Biochemist: A lone tryptophan sits in a loop at this site, near strands and helices of the target, an N-acetyltransferase domain-containing protein. We start from a 74-residue minibinder.

Target: MEIKELTSLEEMLPQFDLMHLMYKKMTPEMYKSFLEVMIPNNYSQVAVFENNECIGVTGIWFGTKLWCGKYMEIDNFIVHPEHRSKGIGKIICDFVEAKAKTLGCVTITLDAYTANFSAHRFYYNQGFGPKGFHFVKILDENGLT

Starting binder: MTKEEKIAEILNEMLEVFQKYFEALQNGEDTVDEYEERLKELHEELAKAHGYKNFEDYEENSADYRVLLMMIKV

Structure prediction before any mutation:
């Protein structure tokens, strides 16, 4: 099992197969075009490989906000369904936390849907806790993936 | 009761139960499972109040994102 950060478009494109499990309307062309905008805005991915197969991946954002300074955000986090219960989620979270500490981040943040109870338990066990509500206003439902 | 009033009642109860659910989760209390079960029921009630068959139908076909997202901190 090998864990590494993916920083180039070439490294991230093969991860479409896992991302598609979460974003069923996304096409490979959309994935590429979104990444072309995301990468220059401090997006990268952390992936776990076994026998050259990606078995878990998350996106991470790095930025600065007035309330906390430097922060890291977990986004697009998925473990391959056939490889769950192998501690892959924890391996990824530990890598992300180590990177965030090295960068001097004040927080690591994420959003979880209210109905995703397994995610709530998982992130609690990784040291996260709820701080508030995420309010969303949909301006164009046809753009949702 | 109007559709909007029913939805507001469901959302208000969801907020109260979520507070207890996260408190129970944080403290390692056995009650977390009871609150999770109630939250599942409330998600189903919310879907039906919006006119969907069940929560799965609501998730797949609704543009309504008034279901709350929470960040977990411990």
């Amino acid at each position: 099992m090998e864990i590494k950060e993916l920083t180039s478009l070439e490294e991230m494109l093969p991860q479409f197969d896992l991302m598609h499990l979460m974003y069923k309307k996304m096409t490979p062309e959309m994935y590429k075009s979104f990444l072309e905008v995301m990468i220059p805005n401090n997006y990268s991915q952390v992936a776990v490989f076994e026998n050259n197969e990606c078995i878990g991946v998350t996106g991470i954002w790095f930025g600065t906000k007035l309330w906390c300074g430097k922060y890291m955000e977990i986004d697009n986090f998925i473990v391959h369904p056939e490889h769950r219960s192998k501690g892959i989620g924890k391996i990824i979270c530990d890598f992300v936390e180590a990177k965030a500490k090295t960068l001097g981040c004040v927080t690591i943040t994420l959003d979880a849907y209210t109905a995703n109870f397994s995610a709530h338990r998982f992130y609690y066990n990784q040291g996260f806790g709820p701080k508030g509500f995420h309010f969303v206003k949909i301006l164009d439902e046809n753009g949702l993936t | 009761m109007t559709k909007e009033e029913k939805i507001a009642e469901i959302l208000n109860e969801m907020l109260e139960v979520f507070q207890k659910y996260f408190e129970a989760l944080q403290n390692g209390e056995d009650t977390v499972d009871e609150y999770e079960e109630r939250l599942k029921e409330l998600h189903e009630e919310l879907a039906k109040a919006h006119g969907y068959k069940n929560f799965e139908d609501y998730e797949e076909n609704s543009a309504d994102y008034r279901v709350l997202l929470m960040m977990i901190k411990v």

Structural biologist: All structures and binding effects here are computed estimates, untested by experiment. Each step makes substitutions in the binder and is compared with the best design so far.

Biochemist: Do F18K, L39F, L69F and I72L disrupt association with the target?

Structural biologist: Yes, predicted association is worse. The changes span two helices and the binder's strand, but neither version docks convincingly, so contacts cannot explain the difference. We keep the starting design.

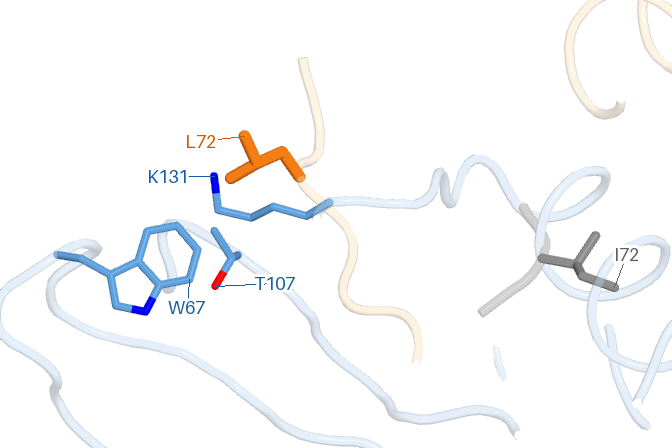
I72L near target Trp67, Thr107 and Lys131, with the old binder overlaid on the new pose, the old side chain gray, the new orange and target residues blue. Throughout, dashed lines are the polar contacts of just the one model drawn; the text counts only contacts that most of the models share.

Biochemist: Do Q19N, Y21S, F22M and L25Y impair binding?

Structural biologist: No, they greatly improve predicted binding, and a credible pose appears. On the binder's first helix, Asn19 meets target Pro130, Met22 lies against Tyr124 and Pro130, and Ser21 grazes Tyr124. Tyr25 rests on target Arg121, Tyr124 and Asn125, hydrogen-bonding to the last. Flexible methionine and partly polar tyrosine plausibly suit this mixed surface, though the credit is shared. All four carry forward.

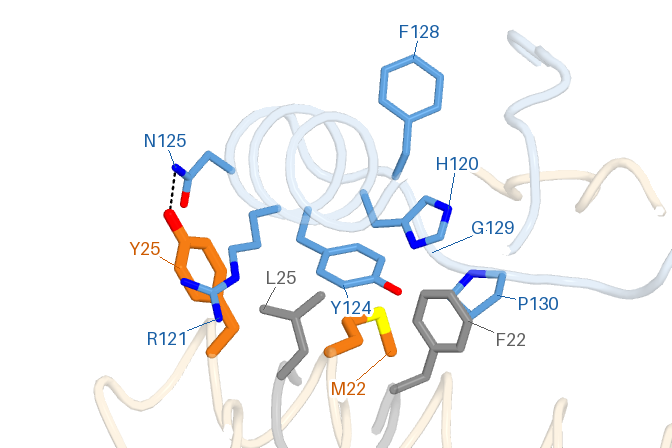
L25Y and F22M beside target Arg121, Tyr124, Asn125 and Pro130.

Biochemist: After L15A and K73W, does the binder attach better?

Structural biologist: No, it is predicted to attach far less well, with no reliable pose, so both are dropped. Binder Leu15 covers target Pro130 through Phe133, and alanine probably leaves a gap. Tryptophan also adds bulk at the strand's end, where Lys73 only brushes target Gly127 and Phe128.

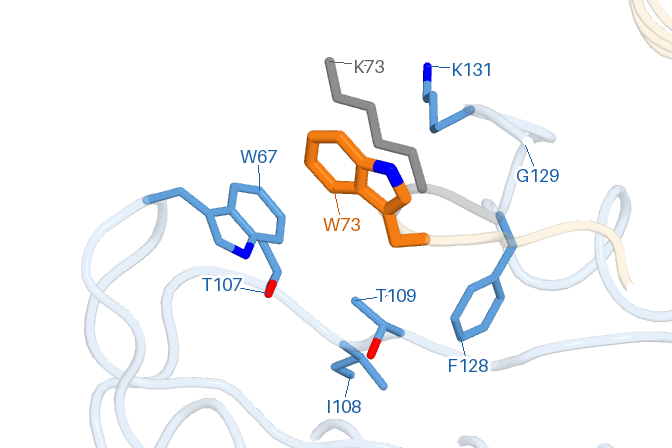
K73W with target Trp67, Ile108, Phe128 and Lys131.

Biochemist: Is the D64L and K73E variant a stronger or weaker candidate?

Structural biologist: Much weaker in the prediction, and without a clear placement. Binder Asp64, in a loop, and Lys73 only skim the target beforehand. Removing one charge and reversing another may matter, but such faint contacts leave the loss unexplained. Neither is kept.

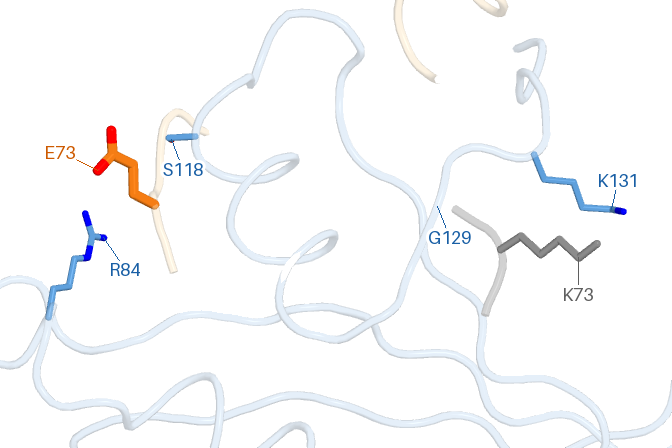
K73E overlaid on the earlier pose, with target Arg84, Ser118, Gly129 and Lys131.

Biochemist: Are E36D, L69Y, M70K and M71W neutral for binding?

Structural biologist: No, they are predicted to be very detrimental, and are discarded. Glu36, on the binder's second helix, lies on target Phe117 and forms a salt bridge with Arg121, which shorter aspartate may struggle to reach. The other three alter a loosely touching strand. With the pose gone, I cannot separate their effects.

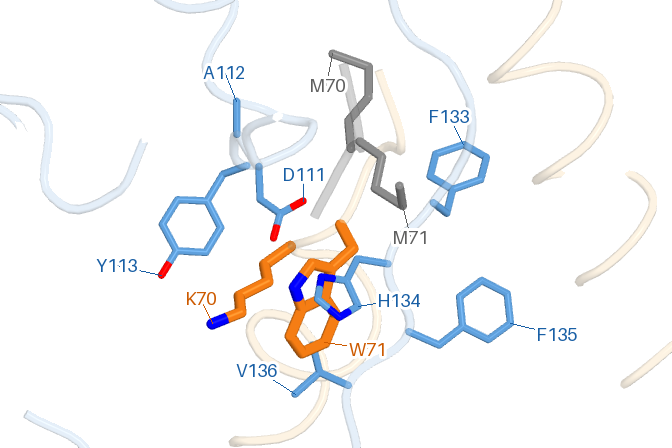
M71W and M70K overlaid on the earlier pose, near target Asp111, Tyr113 and Phe133.

Biochemist: Do E36Y and H43Y weaken or strengthen binding?

Structural biologist: They weaken predicted binding sharply, leaving no dependable pose, so neither stays. Tyrosine lacks the charge that pairs binder Glu36 with target Arg121. Binder His43 hydrogen-bonds to target Thr114 and nestles against Ala115 and Phe117, where a longer ring may not fit.

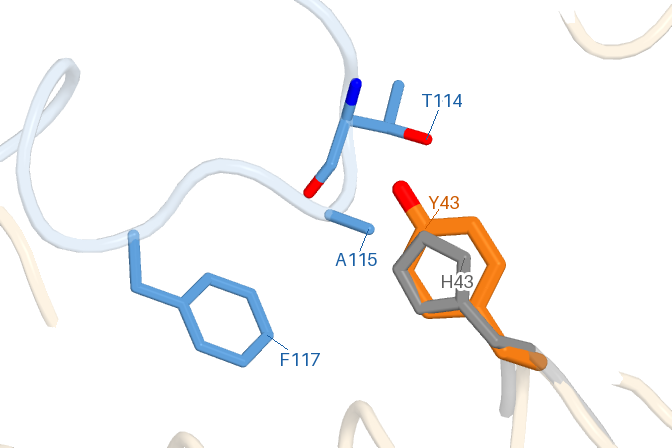
H43Y overlaid on the earlier pose, beside target Thr114, Ala115 and Phe117.

Biochemist: Do M14Q, S21I, L68I and M71T disrupt association?

Structural biologist: Yes, severely in the model, and docking becomes uncertain. The original residues, on the binder's first helix and strand, all touch the target only lightly, so contacts identify no culprit. Isoleucine and threonine generally favor strands, but that does not rescue this set, which is dropped.

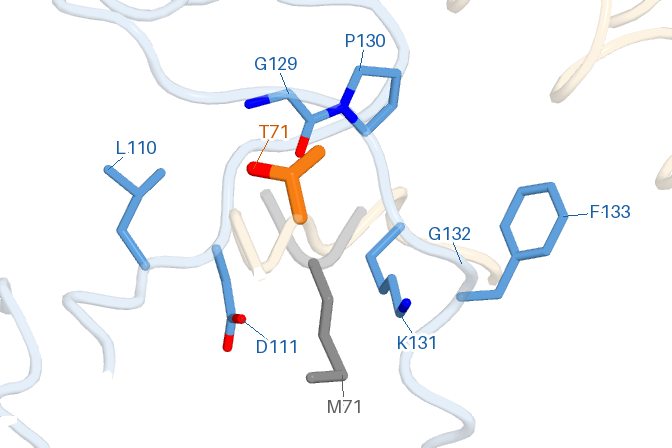
M71T near target Leu110, Gly129, Pro130 and Lys131.

Biochemist: Do L68H and M70K impair binding?

Structural biologist: No, predicted binding improves greatly. Two glancing strand positions become firm contacts. Binder His68 rests on target Tyr113 and pairs its backbone with His134. Lys70 lies against target Trp67 and Phe133, forms a salt bridge with Asp111, and makes backbone hydrogen bonds to Lys131 and Gly132. Binder Lys73 also gains target Gln126, while Ala63 loses Glu141.

Lysine's greasy stem and charged tip seem suited to aromatics beside an acid, and may help align the strand. Still, M70K also appears in an unfavorable set earlier and is never tested alone. Both substitutions join the best design so far.

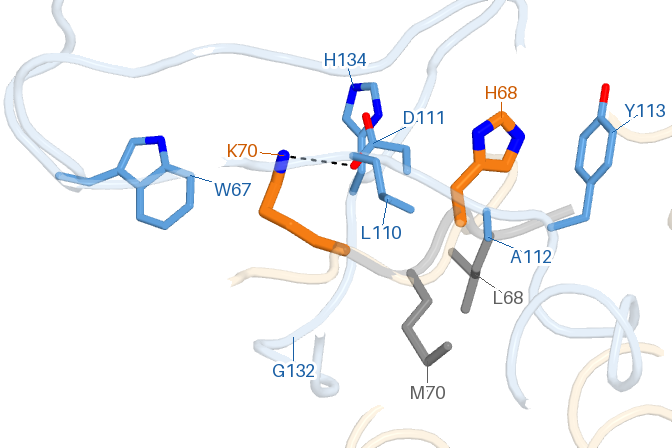
M70K and L68H with target Trp67, Asp111, Tyr113 and His134.

Biochemist: Does it attach better after A63P and K73A?

Structural biologist: No, modelled attachment is far poorer, so we drop both. Binder Lys73 now has a salt bridge to target Glu97, hydrogen bonds to the backbones of Ile108 and Gln126, and packing along Gln126 to Phe128. Alanine merely brushes Ile108 and Phe128, and Pro63 loses the loop's slight contact with target Ile138. The binder's Lys70 salt bridge also goes, suggesting a wider disturbance.

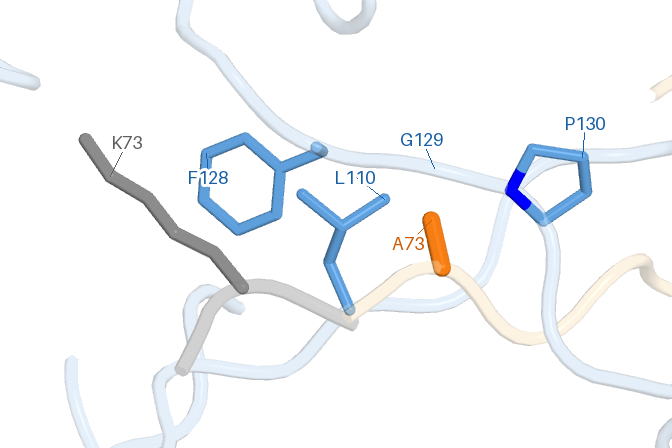
K73A near target Leu110, Phe128 and Pro130, with the old binder overlaid on the new pose.

Biochemist: Do L69F and M71R make a stronger or weaker candidate?

Structural biologist: A far weaker one, the model suggests, with no trustworthy pose. Binder Leu69 sits against target Thr114, His120 and Phe133, and Met71 among Leu110, Tyr123, Tyr124 and Phe128. Arginine would put a charge in that hydrophobic pocket, a plausible cost, though Phe69 may contribute. Neither carries forward.

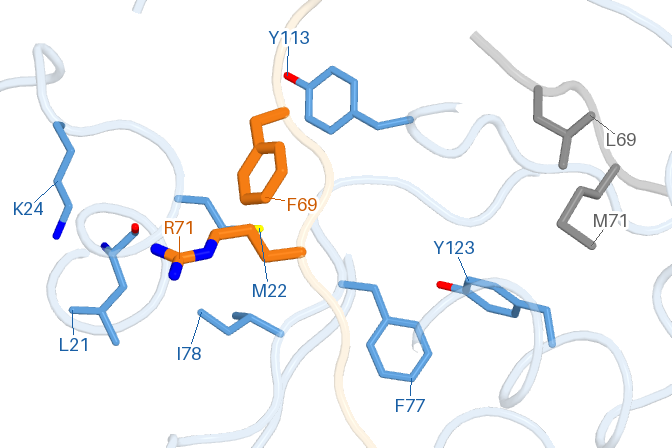
M71R and L69F overlaid on the earlier pose, with target Phe77, Tyr113 and Tyr123.

Biochemist: Are H68F and L69F neutral?

Structural biologist: No, they are strongly detrimental in the prediction and are not kept. Both binder phenylalanines retain their backbone pairing and add contacts, and Val67 gains hydrogen bonds to target Thr114. However, binder Leu11, Phe18 and Asn19 lose target Phe135, Phe133 and Pro130, respectively. The larger rings may gain local packing by displacing the first helix.

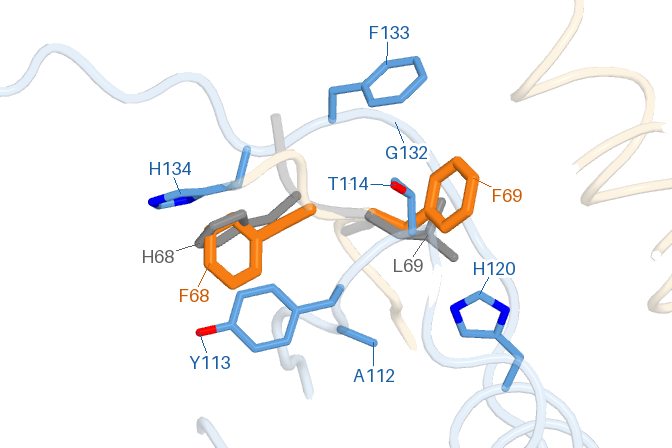
L69F and H68F beside target Tyr113, Thr114, His120 and Phe133.

Biochemist: Do L39Y, R66V, M71F and V74M weaken or strengthen binding?

Structural biologist: They greatly weaken computed binding, and no convincing pose survives. Valine cannot reproduce binder Arg66's salt bridge with target Glu141. Rigid rings may also fit poorly where Leu39 meets target Phe117 and Met71 occupies its pocket. The binder's terminal Val74 has little contact to lose. All are discarded.

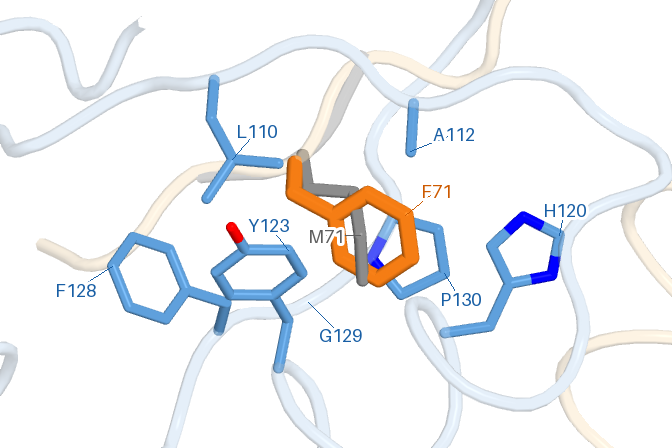
M71F among target Leu110, His120, Tyr123 and Phe128.

Biochemist: Do Q26S and L39I disrupt association?

Structural biologist: Yes, predicted association falls steeply and the placement becomes unreliable, so both are dropped. Binder Gln26 just grazes target Tyr124, while Leu39 lies on Phe117. Isoleucine branches nearer the backbone and is less favorable in helices, so shape may matter, though the contacts hardly explain so large a loss.

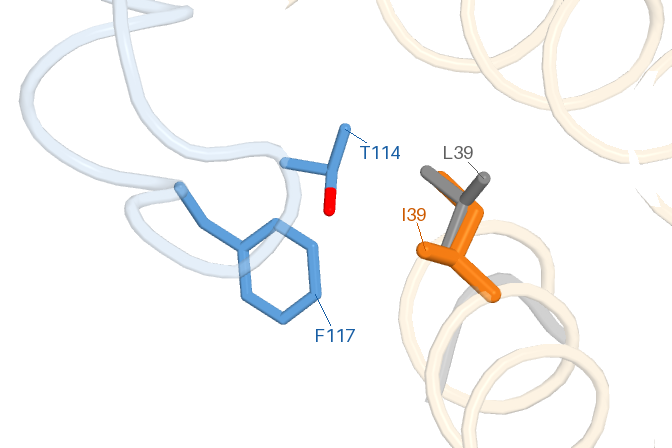
L39I beside target Thr114 and Phe117.

Biochemist: Do L15N and E36I impair binding?

Structural biologist: Yes, heavily in the model, which finds no secure pose. Asparagine puts a polar group where binder Leu15 covers target Gly132 and Phe133, and isoleucine removes Glu36's charge beside target Arg121. Either could be responsible, and neither stays.

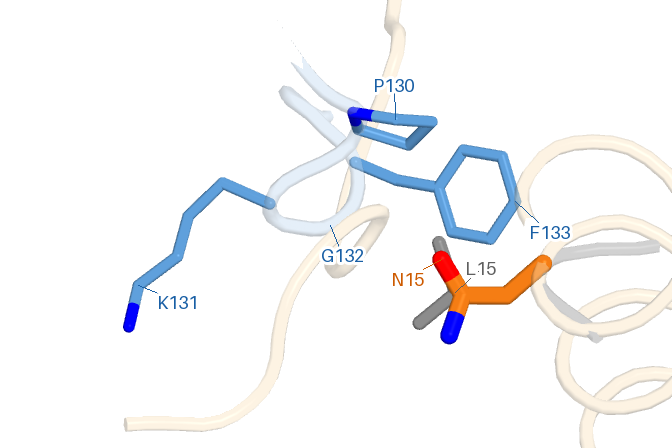
L15N overlaid on the earlier pose, near target Pro130, Lys131, Gly132 and Phe133.

Biochemist: With F18N, K40F, R66E and K73L, does it attach better?

Structural biologist: No, it is expected to attach much less well. Binder Phe18 touches target Thr114, His120, Pro130 and Phe133, whereas asparagine keeps only Pro130 and hydrogen-bonds to Tyr124. Phe40 scarcely reaches target Phe117, which Lys40 lies against. Glu66 has no stable contact, perhaps repelled by target Glu141. Leu73 gives up target Glu97 and pairs with Leu110, previously binder Met71's partner, suggesting that the strand slips. We keep none.

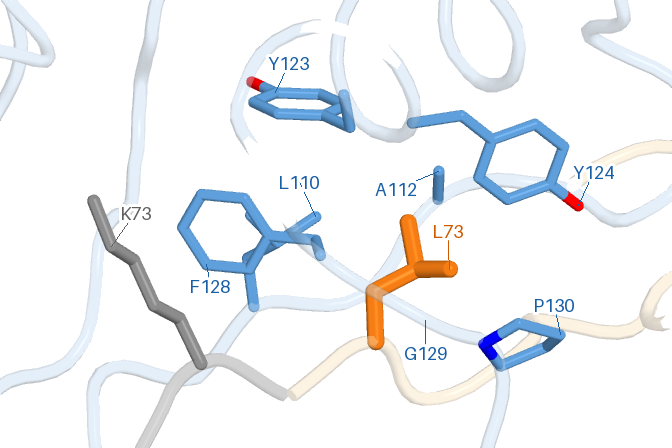
K73L near target Leu110, Tyr123 and Phe128, with the old binder overlaid on the new pose.

Biochemist: Is the E36I, H43Y, D64Y and V67Y variant stronger or weaker?

Structural biologist: Far weaker as a predicted binder, and without a credible pose. It again replaces the binder's partners for target Arg121 and Thr114. It also adds bulk at the lightly touching Asp64 and at binder Val67, which sits against target Phe133 and Phe135. Crowding is plausible but unproven, and the set is dropped.

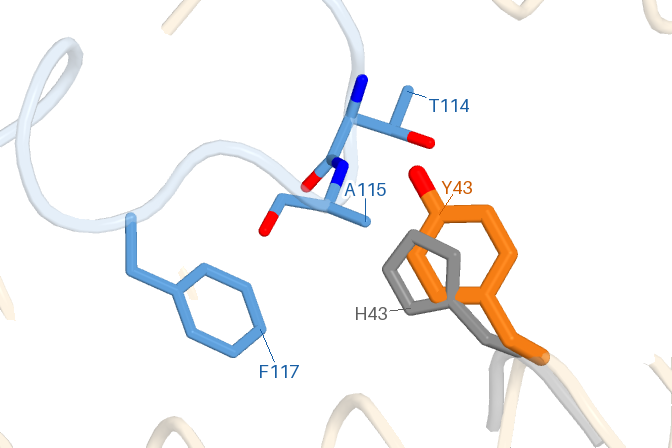
H43Y overlaid on the earlier pose, with target Thr114, Ala115 and Phe117.

Biochemist: Which design is best overall?

Structural biologist: The one carrying Q19N, Y21S, F22M, L25Y, L68H and M70K. Its modelled interface is confident, and its predicted binding far exceeds the start's.

Final binder: MTKEEKIAEILNEMLEVFNKSMEAYQNGEDTVDEYEERLKELHEELAKAHGYKNFEDYEENSADYRVHLKMIKV

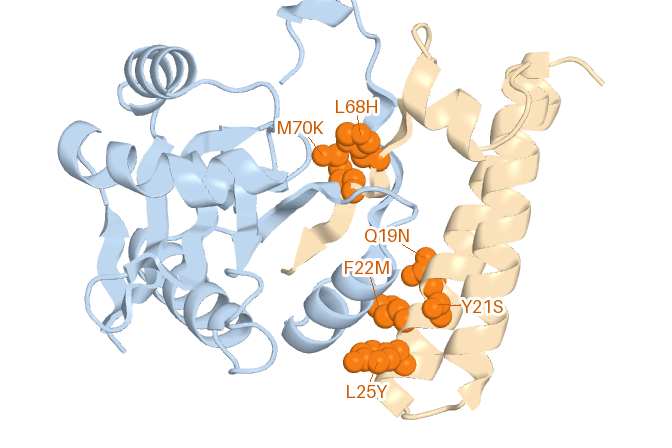
The final complex, target pale blue and binder pale orange, with side chains that differ from the start as orange spheres.

Biochemist: What does this target want from a binder?

Structural biologist: The predictions favor a binder strand, Arg66 through Lys73, that pairs with target backbone on both sides. It carries positive side chains at 66, 70 and 73 for target Glu141, Asp111 and Glu97, histidine at 68 against Tyr113, leucine at 69, and flexible methionine at 71 for the hydrophobic pocket.

On the first helix, they favor hydrophobic Leu11, Leu15, Phe18 and Met22 across target Phe135, Phe133, Pro130 and Tyr124, with Tyr25 reaching Asn125. On the second, acidic Asp33 and Glu36 meet target Arg121, Leu39 covers Phe117, and His43 hydrogen-bonds to Thr114.

They disfavor losing those charge pairs, shrinking the helix's hydrophobic anchors or making them polar, and adding larger rings at binder positions 39, 43, 69 and 71. Since substitutions always come in groups, each single-position preference remains an inference.